Changes at an Antibody Interface with a Bacterial Core-Binding Domain

Target, a core-binding (CB) domain-containing protein from Bacteria: MLRRKHYSYRTEQAYIQWIKRYILFHNKRHPKEMGAPEIEAFLTHLAVEEHVAASTQNQALSALLFLLS
Starting design, an antibody Fv with each chain numbered sequentially (H: heavy, L: light): VH: QVQLVQSGAEVKKPGASVKVSCRASGYTFTGNEVSWVRQAPGQGLEWMGWIIPDDGIIDYSQKLQGRVTMTTDTSTNTVYMELRTLQSDDTAVYYCAREGFQTPENPSDEHEEVWGQGTTVTVSS VL: DVVMTQSPLSLPVTLGQPASISCRSSQSVLFSNGNNYLNWFQQGPGQSPRRLIYKASTRASGVPDRFSGSGSGTDFTLKISRVEAEDVGVYYCMQDAHTPETFGGGTKVEIK

Computed backbone of the complex, before any changes:
Amino acid sequence: MLRRKHYSYRTEQAYIQWIKRYILFHNKRHPKEMGAPEIEAFLTHLAVEEHVAASTQNQALSALLFLLS
Amino acid sequence: QVQLVQSGAEVKKPGASVKVSCRASGYTFTGNEVSWVRQAPGQGLEWMGWIIPDDGIIDYSQKLQGRVTMTTDTSTNTVYMELRTLQSDDTAVYYCAREGFQTPENPSDEHEEVWGQGTTVTVSS
Amino acid sequence: DVVMTQSPLSLPVTLGQPASISCRSSQSVLFSNGNNYLNWFQQGPGQSPRRLIYKASTRASGVPDRFSGSGSGTDFTLKISRVEAEDVGVYYCMQDAHTPETFGGGTKVEIK
Repeated sequence: MLRRKHYSYRTEQAYIQWIKRYILFHNKRHPKEMGAPEIEAFLTHLAVEEHVAASTQNQALSALLFLLS
Repeated sequence: QVQLVQSGAEVKKPGASVKVSCRASGYTFTGNEVSWVRQAPGQGLEWMGWIIPDDGIIDYSQKLQGRVTMTTDTSTNTVYMELRTLQSDDTAVYYCAREGFQTPENPSDEHEEVWGQGTTVTVSS
Repeated sequence: DVVMTQSPLSLPVTLGQPASISCRSSQSVLFSNGNNYLNWFQQGPGQSPRRLIYKASTRASGVPDRFSGSGSGTDFTLKISRVEAEDVGVYYCMQDAHTPETFGGGTKVEIK
């Protein structure tokens, strides 16, 4: 339920998109059943298979670390 | 057996707000995604947003951003959808629906999807 | 937003005959994990919608095997091998690969 109130609308939208992609990547596993290994697998997929830039990978990591907090 | 029971029909004037409740009964409300979908008279389905009650993760449709709020009350297994600044084209039946996530208790092949009965909201002057 | 286009808009069918409904998305719904996040819903008169098919071709629990889904990427088809009286209603495709989730405009299936 809680969301950081001082994040910009654009930042919140980007984080939600990454979180949804992460959940979908793991075949709709519940976020509470997932943790560091699942985050690493997703980031590896982005880097190795989707060839996303490092800055994009860092944005994804930031969103997923927010999910874990 | 999981059921979703929505609050009763509402008649509102333009500019008002409406808050529709969606109460789960049964043991499996947690671990679910709850979506809200509306259907104007004689029209198709329009996604409004979803919420993961356990995590408080919420995604609203861009069309409704700024006018819609979804909240949960886990003590009563209830999700709420509030739509503010109502206009006549918000007249619709509003549905809540849940789909389970994959968990040890609910593998992907045994998803349960449950829809509420719908809540008619009429906006008229 | 991803636009989902269904055809036909209205489909009169004879009992016992096959029916086919097309859905096209404006963007690919083939997700990076190999899944097509494409769903088919059925809504009977005066009823809430129910999911028939998810991941393009997987039948939801309790859905008769006369319903089948096929397709990948942007083009999808729902088939009913032998239409029964209870199959009347409006059928919607829906994608949940992209935000926001979007529905097709619907196909009304009627017995003629």

The structures here, and the verdicts on whether a change strengthens, weakens or preserves binding, are all computed, not measured.

The first candidate puts asparagine in place of H:Trp50 and threonine in place of H:Ile58, both in CDR-H2. H:Trp50 packs against target Lys20, while H:Ile58 only grazes target Met1 and Ile16. How does the pair fare against the starting design?

Prediction: the pair is harmful, so the starting design remains the working design. The model places neither new side chain reliably. A likely reason is that two smaller, more polar groups give up nonpolar surface, though the pair doesn't show which loss matters more.

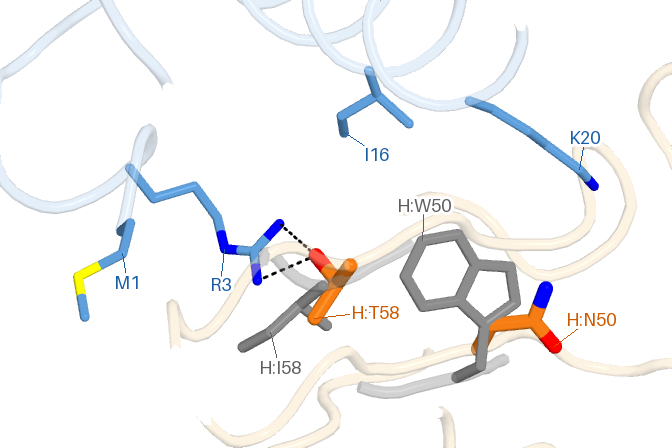
Asparagine at H:50 and threonine at H:58, with target Met1, Arg3, Ile16 and Lys20; old side chains are gray, new ones orange and target residues blue. The close-ups each come from a single predicted structure, whose polar contacts are dashed; the text goes by what most predictions agree on, which may be fewer bonds.

The next candidate makes one change in CDR-L1: valine in place of L:Phe31. The phenylalanine packs against target Arg21, Leu24 and Phe25. Can a smaller nonpolar side chain do its job?

Prediction: this change alone is severely damaging, and the working design stands. Valine has no dependable position in the model. It is still nonpolar, so the likely shortfall is size and the missing aromatic ring.

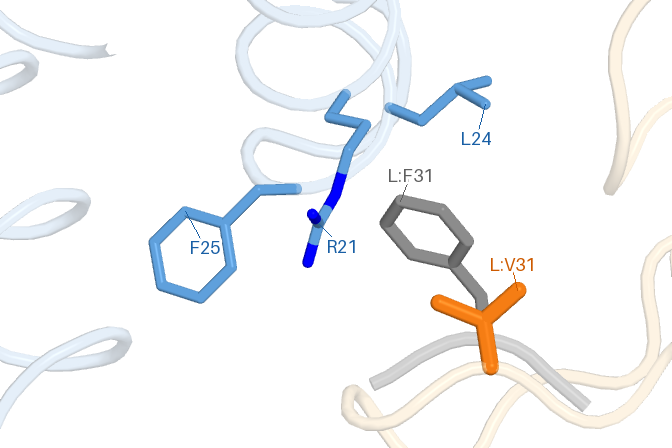
Valine in place of L:Phe31, laid onto the earlier design's pose, with target Arg21, Leu24 and Phe25.

Now consider aspartate in place of L:Asn35, also in CDR-L1. The asparagine hydrogen-bonds to target Asn27, in a loop. Does a side chain of nearly the same size, but negatively charged, serve as well?

Prediction: far from being tolerated, the swap is strongly harmful, and it is not kept. The new side chain can't be placed with confidence. Perhaps a charged group is a poorer partner for the neutral target Asn27 than an amide.

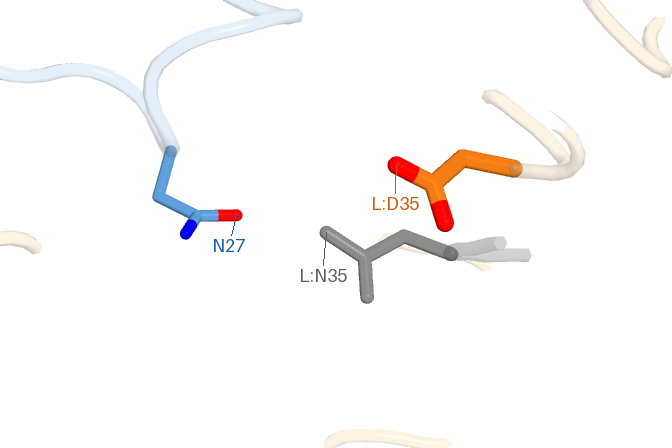
Aspartate in place of L:Asn35, with target Asn27.

Another candidate combines phenylalanine in place of H:Asp55, in CDR-H2, with aspartate in place of H:Phe101, in CDR-H3. H:Asp55 lies against target Lys32; H:Phe101 packs against target Ile23, Lys28, Arg29, His30 and Pro31. What does the exchange do?

Prediction: the pair is severely damaging and is dropped. Neither new residue settles into a reliable position. The loss of the broad contact made by H:Phe101 is a plausible cause, since aspartate is small and charged, but the effect of phenylalanine at H:55 remains hidden.

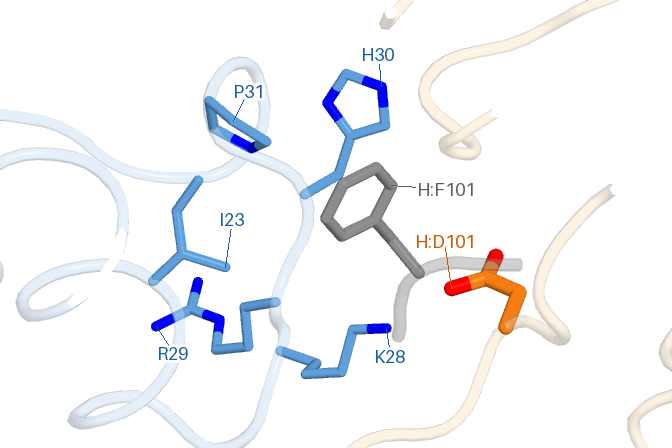
Aspartate in place of H:Phe101, laid onto the earlier design's pose, with target Ile23, Lys28, Arg29, His30 and Pro31.

What if H:55 becomes nonpolar without disturbing H:Phe101? This candidate has isoleucine in place of H:Asp55, together with asparagine in place of L:Thr58 in CDR-L2. H:Asp55 touches target Lys32; L:Thr58 has no steady contact with the target.

Prediction: the pair is helpful, and both changes enter the working design. H:Ile55 packs against target Pro31 as well as Lys32, a reasonable match for a nonpolar side chain. L:Asn58 still makes no steady contact, and H:His111 now packs against target Lys28. The two changes were not separated.

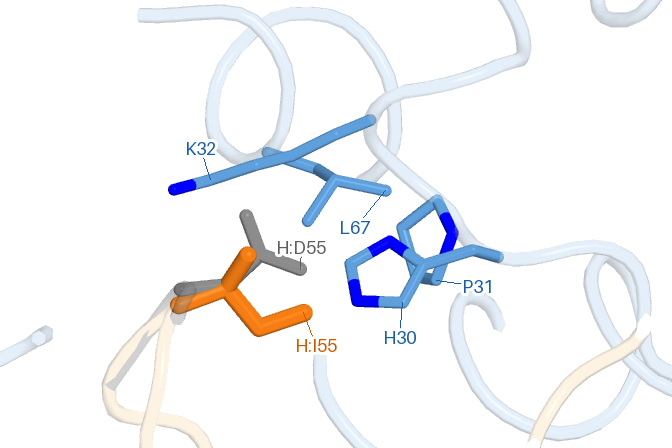
Isoleucine in place of H:Asp55, with target His30, Pro31, Lys32 and Leu67.

Next come tryptophan in place of H:Gln102, in CDR-H3, and valine in place of L:Phe31. H:Gln102 forms backbone-to-backbone hydrogen bonds with target Lys28 and His30, and its side chain packs against target Arg29. L:Phe31 still covers target Arg21, Leu24 and Phe25. Is the larger ring at H:102 an asset?

Prediction: the combination is strongly damaging, and the working design is unchanged. Neither new side chain is placed reliably. Valine at L:31 was already severely damaging alone, which may account for the result; tryptophan's own effect can't be read from this pair.

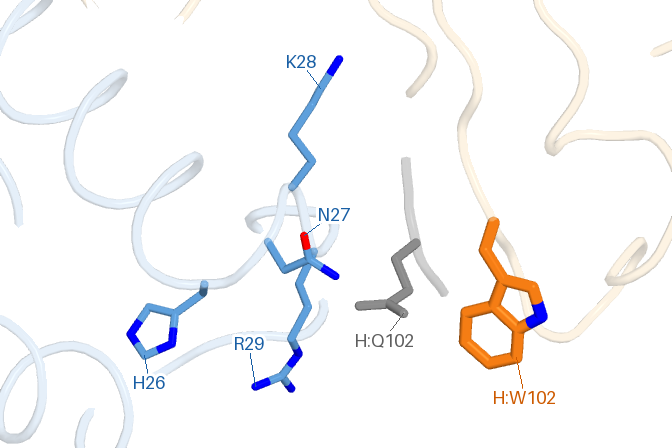
Tryptophan in place of H:Gln102, laid onto the earlier design's pose, with target His26, Asn27, Lys28 and Arg29.

This candidate has tryptophan in place of H:Asp54, in CDR-H2, and lysine in place of L:Tyr37, in CDR-L1. H:Asp54 hydrogen-bonds to target His30, and its backbone hydrogen-bonds to target Lys32. L:Tyr37 hydrogen-bonds to the backbone of target Leu24 and packs against that residue. Can the interface absorb both?

Prediction: severe harm is expected, so neither change is kept. The model finds no trustworthy position for either. One likely factor is polarity: a nonpolar ring replaces a charged partner of His30, while a charged chain replaces an aromatic one beside Leu24.

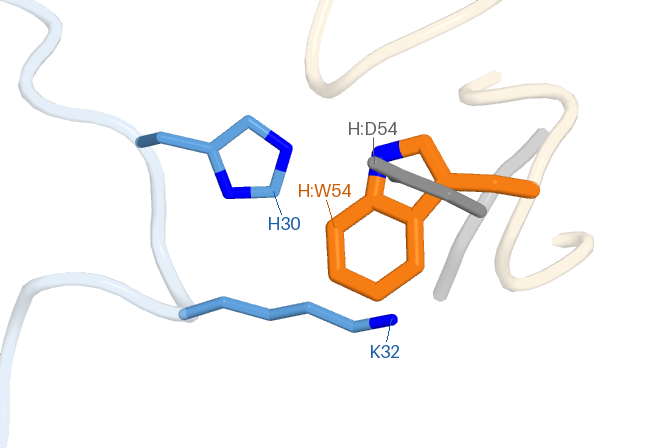
Tryptophan in place of H:Asp54, laid onto the earlier design's pose, with target His30 and Lys32.

H:Gln102 bonds through its backbone, so does its side chain matter? Glycine in place of H:Gln102 tests this, removing the group that packs against target Arg29.

Prediction: the change is harmful, and glutamine stays. The backbone bond with target Lys28 survives, but the one with His30 and the packing on Arg29 disappear. L:Asp96 gains a salt bridge with Lys28, while H:Glu33 loses its own; H:Pro104 and H:His111 also lose contacts. The likely reason is that glycine has no side chain to cover Arg29.

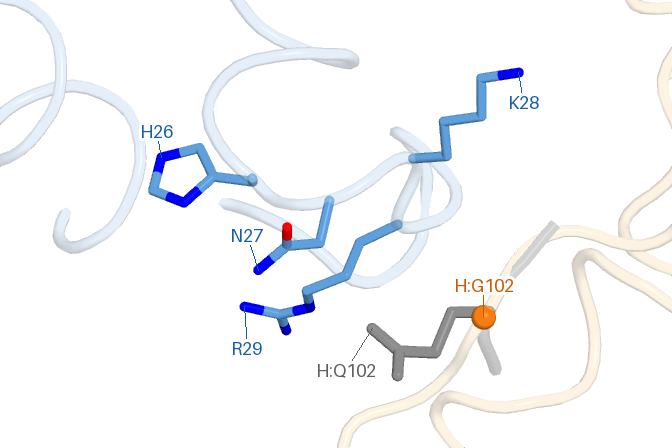
Glycine in place of H:Gln102, with target His26, Asn27, Lys28 and Arg29.

The next pair is serine in place of H:Thr103, in CDR-H3, and serine in place of L:Phe31. H:Thr103 only brushes target His30, whereas L:Phe31 packs against target Arg21, Leu24 and Phe25. What follows?

Prediction: the pair is strongly damaging and is not adopted. Both serines lack a confident position. Serine is too small and polar to replace the phenylalanine's nonpolar contact, a probable cause, although the change at H:103 was not tested separately.

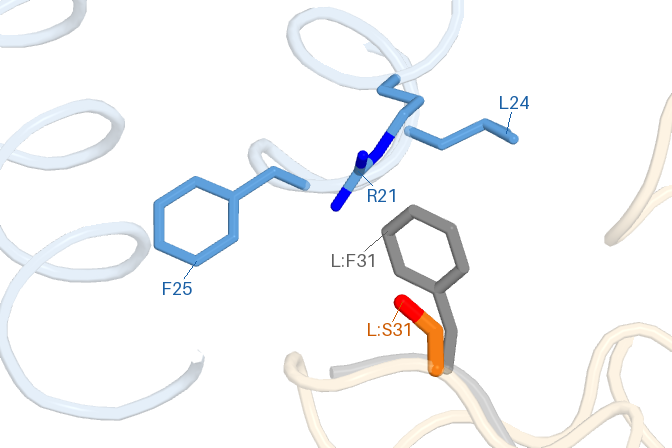
Serine in place of L:Phe31, laid onto the earlier design's pose, with target Arg21, Leu24 and Phe25.

Would a negative charge near target Arg29 improve on glutamine? Here glutamate stands in place of H:Gln102, whose backbone bonds to target Lys28 and His30 and whose side chain packs against Arg29.

Prediction: it is harmful, and glutamine stays again. H:Glu102 keeps both backbone bonds and packs against target Asn27 as well as Arg29. L:Asp96 gains a salt bridge with Lys28, but H:His111 loses its packing there and L:Lys55 its hydrogen bond to Asn27. These contacts don't clearly explain the result.

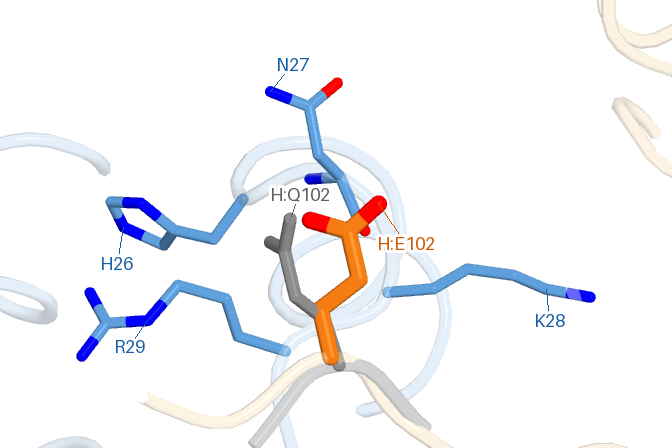
Glutamate in place of H:Gln102, with target His26, Asn27, Lys28 and Arg29.

A nonpolar option follows: leucine in place of H:Gln102, with methionine in place of H:Glu113, also in CDR-H3. H:Gln102 makes the same contacts as before; H:Glu113 has no steady contact with the target. Does this pair do better?

Prediction: it is advantageous, and both changes join the working design. H:Leu102 keeps the two backbone bonds and the packing on Arg29, while H:Met113 remains without steady contact. Nearby, H:His111 hydrogen-bonds to the backbone of target Asn27, and L:Tyr37 and L:Asp96 engage Lys28, but H:Glu33 loses its salt bridge there. The contacts don't settle which change helps.

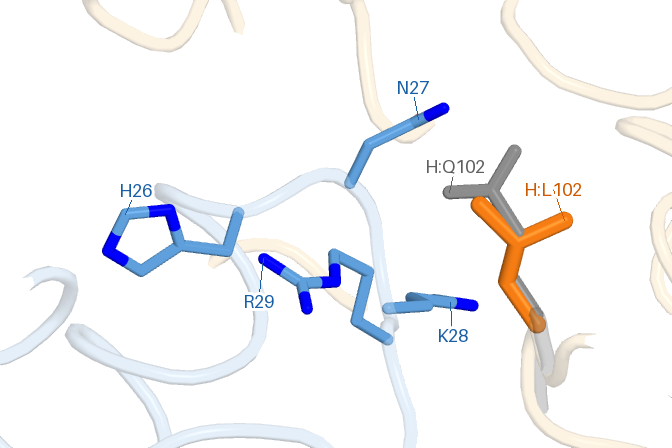
Leucine in place of H:Gln102, with target His26, Asn27, Lys28 and Arg29.

In the working design, H:Glu33, in CDR-H1, no longer has a steady contact with the target. What does leucine in its place do?

Prediction: this single change is helpful, and it is carried forward. H:Leu33 also has no steady contact. H:Thr103 newly packs against target Glu33, but that contact is not enough to explain the gain.

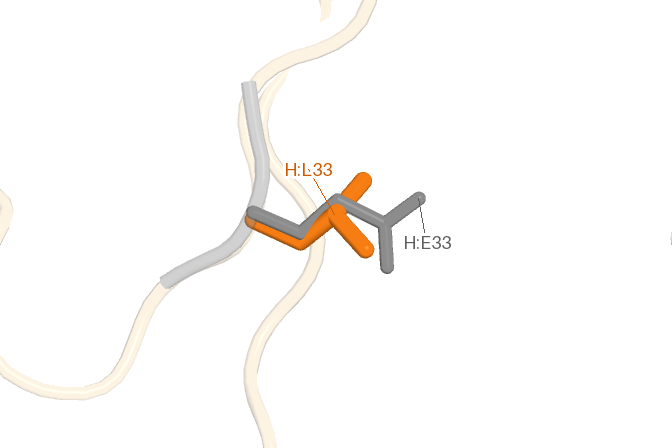
Leucine in place of H:Glu33, with no target residue close enough to be drawn.

Now asparagine takes the place of H:His111, in CDR-H3. The histidine hydrogen-bonds to the backbone of target Asn27 and packs against target Lys28. How much do those contacts count?

Prediction: the change is tolerated, with binding about the same, so the working design keeps histidine. H:Asn111 has no steady contact, and L:Phe31 loses its packing on target Phe25. The histidine's contacts probably contribute little overall.

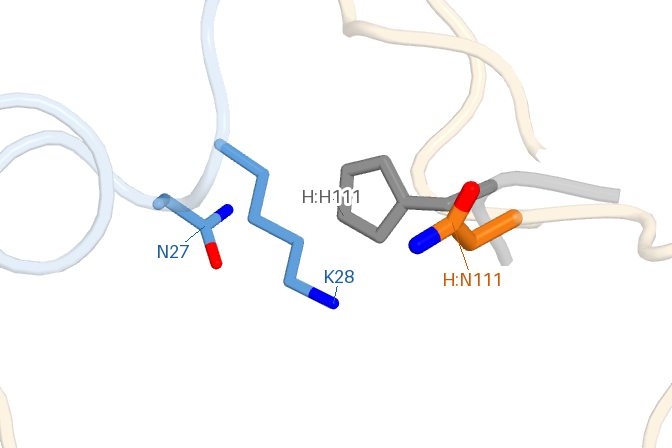
Asparagine in place of H:His111, with target Asn27 and Lys28.

This candidate brings proline in place of H:Trp50 and glutamate in place of L:Asn33, in CDR-L1. H:Trp50 packs against target Lys20; L:Asn33 hydrogen-bonds to the backbone of target Leu24 and Phe25. Can both be replaced?

Prediction: the pair is severely damaging and is rejected. Neither new residue has a reliable position. Proline lacks tryptophan's broad aromatic surface, and glutamate brings a charge where a neutral amide sat; either could be responsible.

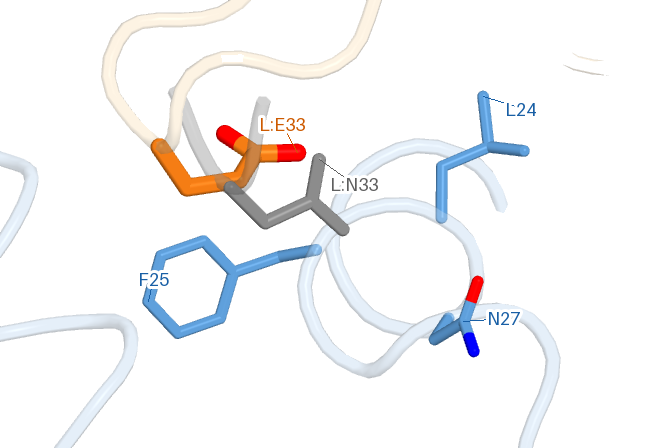
Glutamate in place of L:Asn33, with target Leu24, Phe25 and Asn27.

Two aromatic positions change next: aspartate in place of H:Phe101 and leucine in place of L:Phe31. The first phenylalanine packs against target Ile23, Arg29, His30 and Pro31, the second against target Leu24 and Phe25. Is the loss bearable?

Prediction: strong harm is expected, and the working design stands. Both replacements lack a dependable position. Losing two aromatic side chains at once is a likely cause, but leucine's separate effect is unknown.

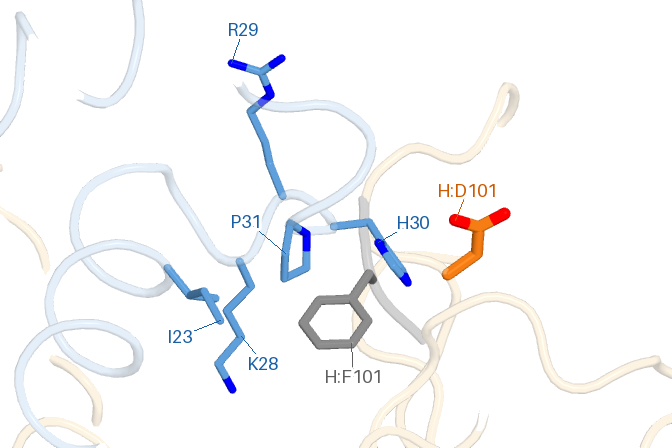
Aspartate in place of H:Phe101, laid onto the earlier design's pose, with target Ile23, Lys28, Arg29, His30 and Pro31.

Consider serine in place of H:Ile57, in CDR-H2, with threonine in place of L:Ser32, in CDR-L1. H:Ile57 packs against target Ile19, and L:Ser32 hydrogen-bonds to target His45. Which way does this go?

Prediction: the pair is harmful and is not kept. H:Ser57 only skims target Ile16 and Ile19, while L:Thr32 keeps the bond to His45 and packs against it. H:Trp50 gains contact with Ile16 and H:Ile55 with Leu67. Small, polar serine is probably a poor match for the isoleucines, though the pair was not split.

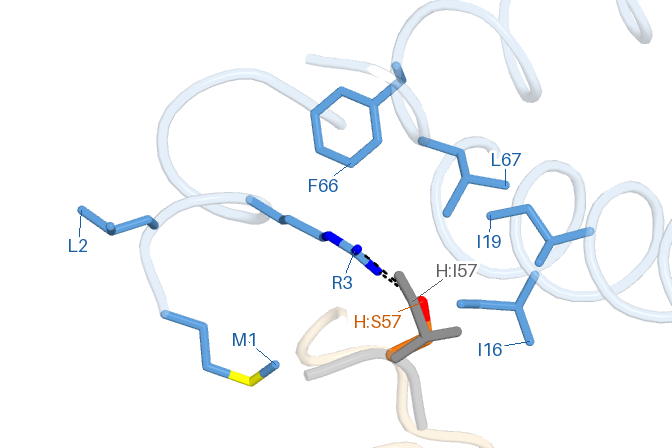
Serine in place of H:Ile57, with target Met1, Leu2, Arg3, Ile16, Ile19, Phe66 and Leu67.

The best design overall is therefore the working design with H:Leu33, H:Ile55, H:Leu102, H:Met113 and L:Asn58. It is predicted to be far better than the start, with moderate confidence in its modelled interface.

Final design: VH: QVQLVQSGAEVKKPGASVKVSCRASGYTFTGNLVSWVRQAPGQGLEWMGWIIPDIGIIDYSQKLQGRVTMTTDTSTNTVYMELRTLQSDDTAVYYCAREGFLTPENPSDEHEMVWGQGTTVTVSS VL: DVVMTQSPLSLPVTLGQPASISCRSSQSVLFSNGNNYLNWFQQGPGQSPRRLIYKASNRASGVPDRFSGSGSGTDFTLKISRVEAEDVGVYYCMQDAHTPETFGGGTKVEIK

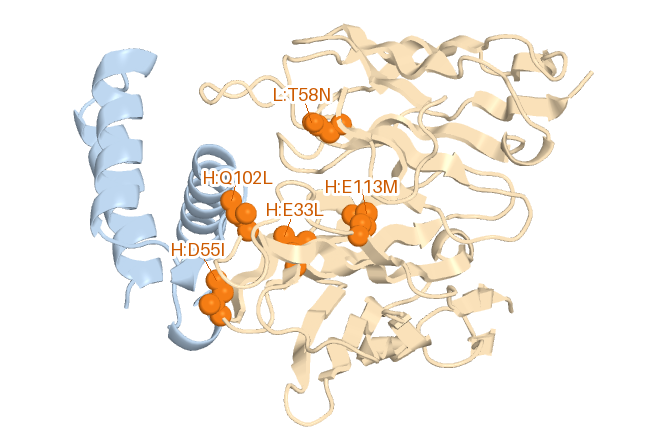
The whole final complex, with the target pale blue, the binder pale orange and the side chains that differ from the start shown as orange spheres.

What does this target want from a binder? The predictions favor an aromatic side chain at L:31, against target Leu24 and Phe25: valine fails there alone, and serine and leucine fail in pairs. They also favor phenylalanine at H:101 and tryptophan at H:50, although every test of those two included another change. A neutral amide at L:35 suits target Asn27, and aspartate there is best avoided; L:Asn33 may need the same care. At H:102, both glycine and glutamate are unfavorable alone, while leucine succeeds alongside H:Met113. Isoleucine at H:55 looks suitable beside Pro31 and Lys32, and isoleucine at H:57 beside Ile19, again with the doubt that comes from paired changes. Leucine at H:33 is favored by itself, for reasons the contacts don't reveal, and H:111 accepts either histidine or asparagine. In the final model, acidic residues H:Asp59, H:Glu99 and L:Asp96 form salt bridges with target lysines; keeping them is sensible, but no candidate tests them.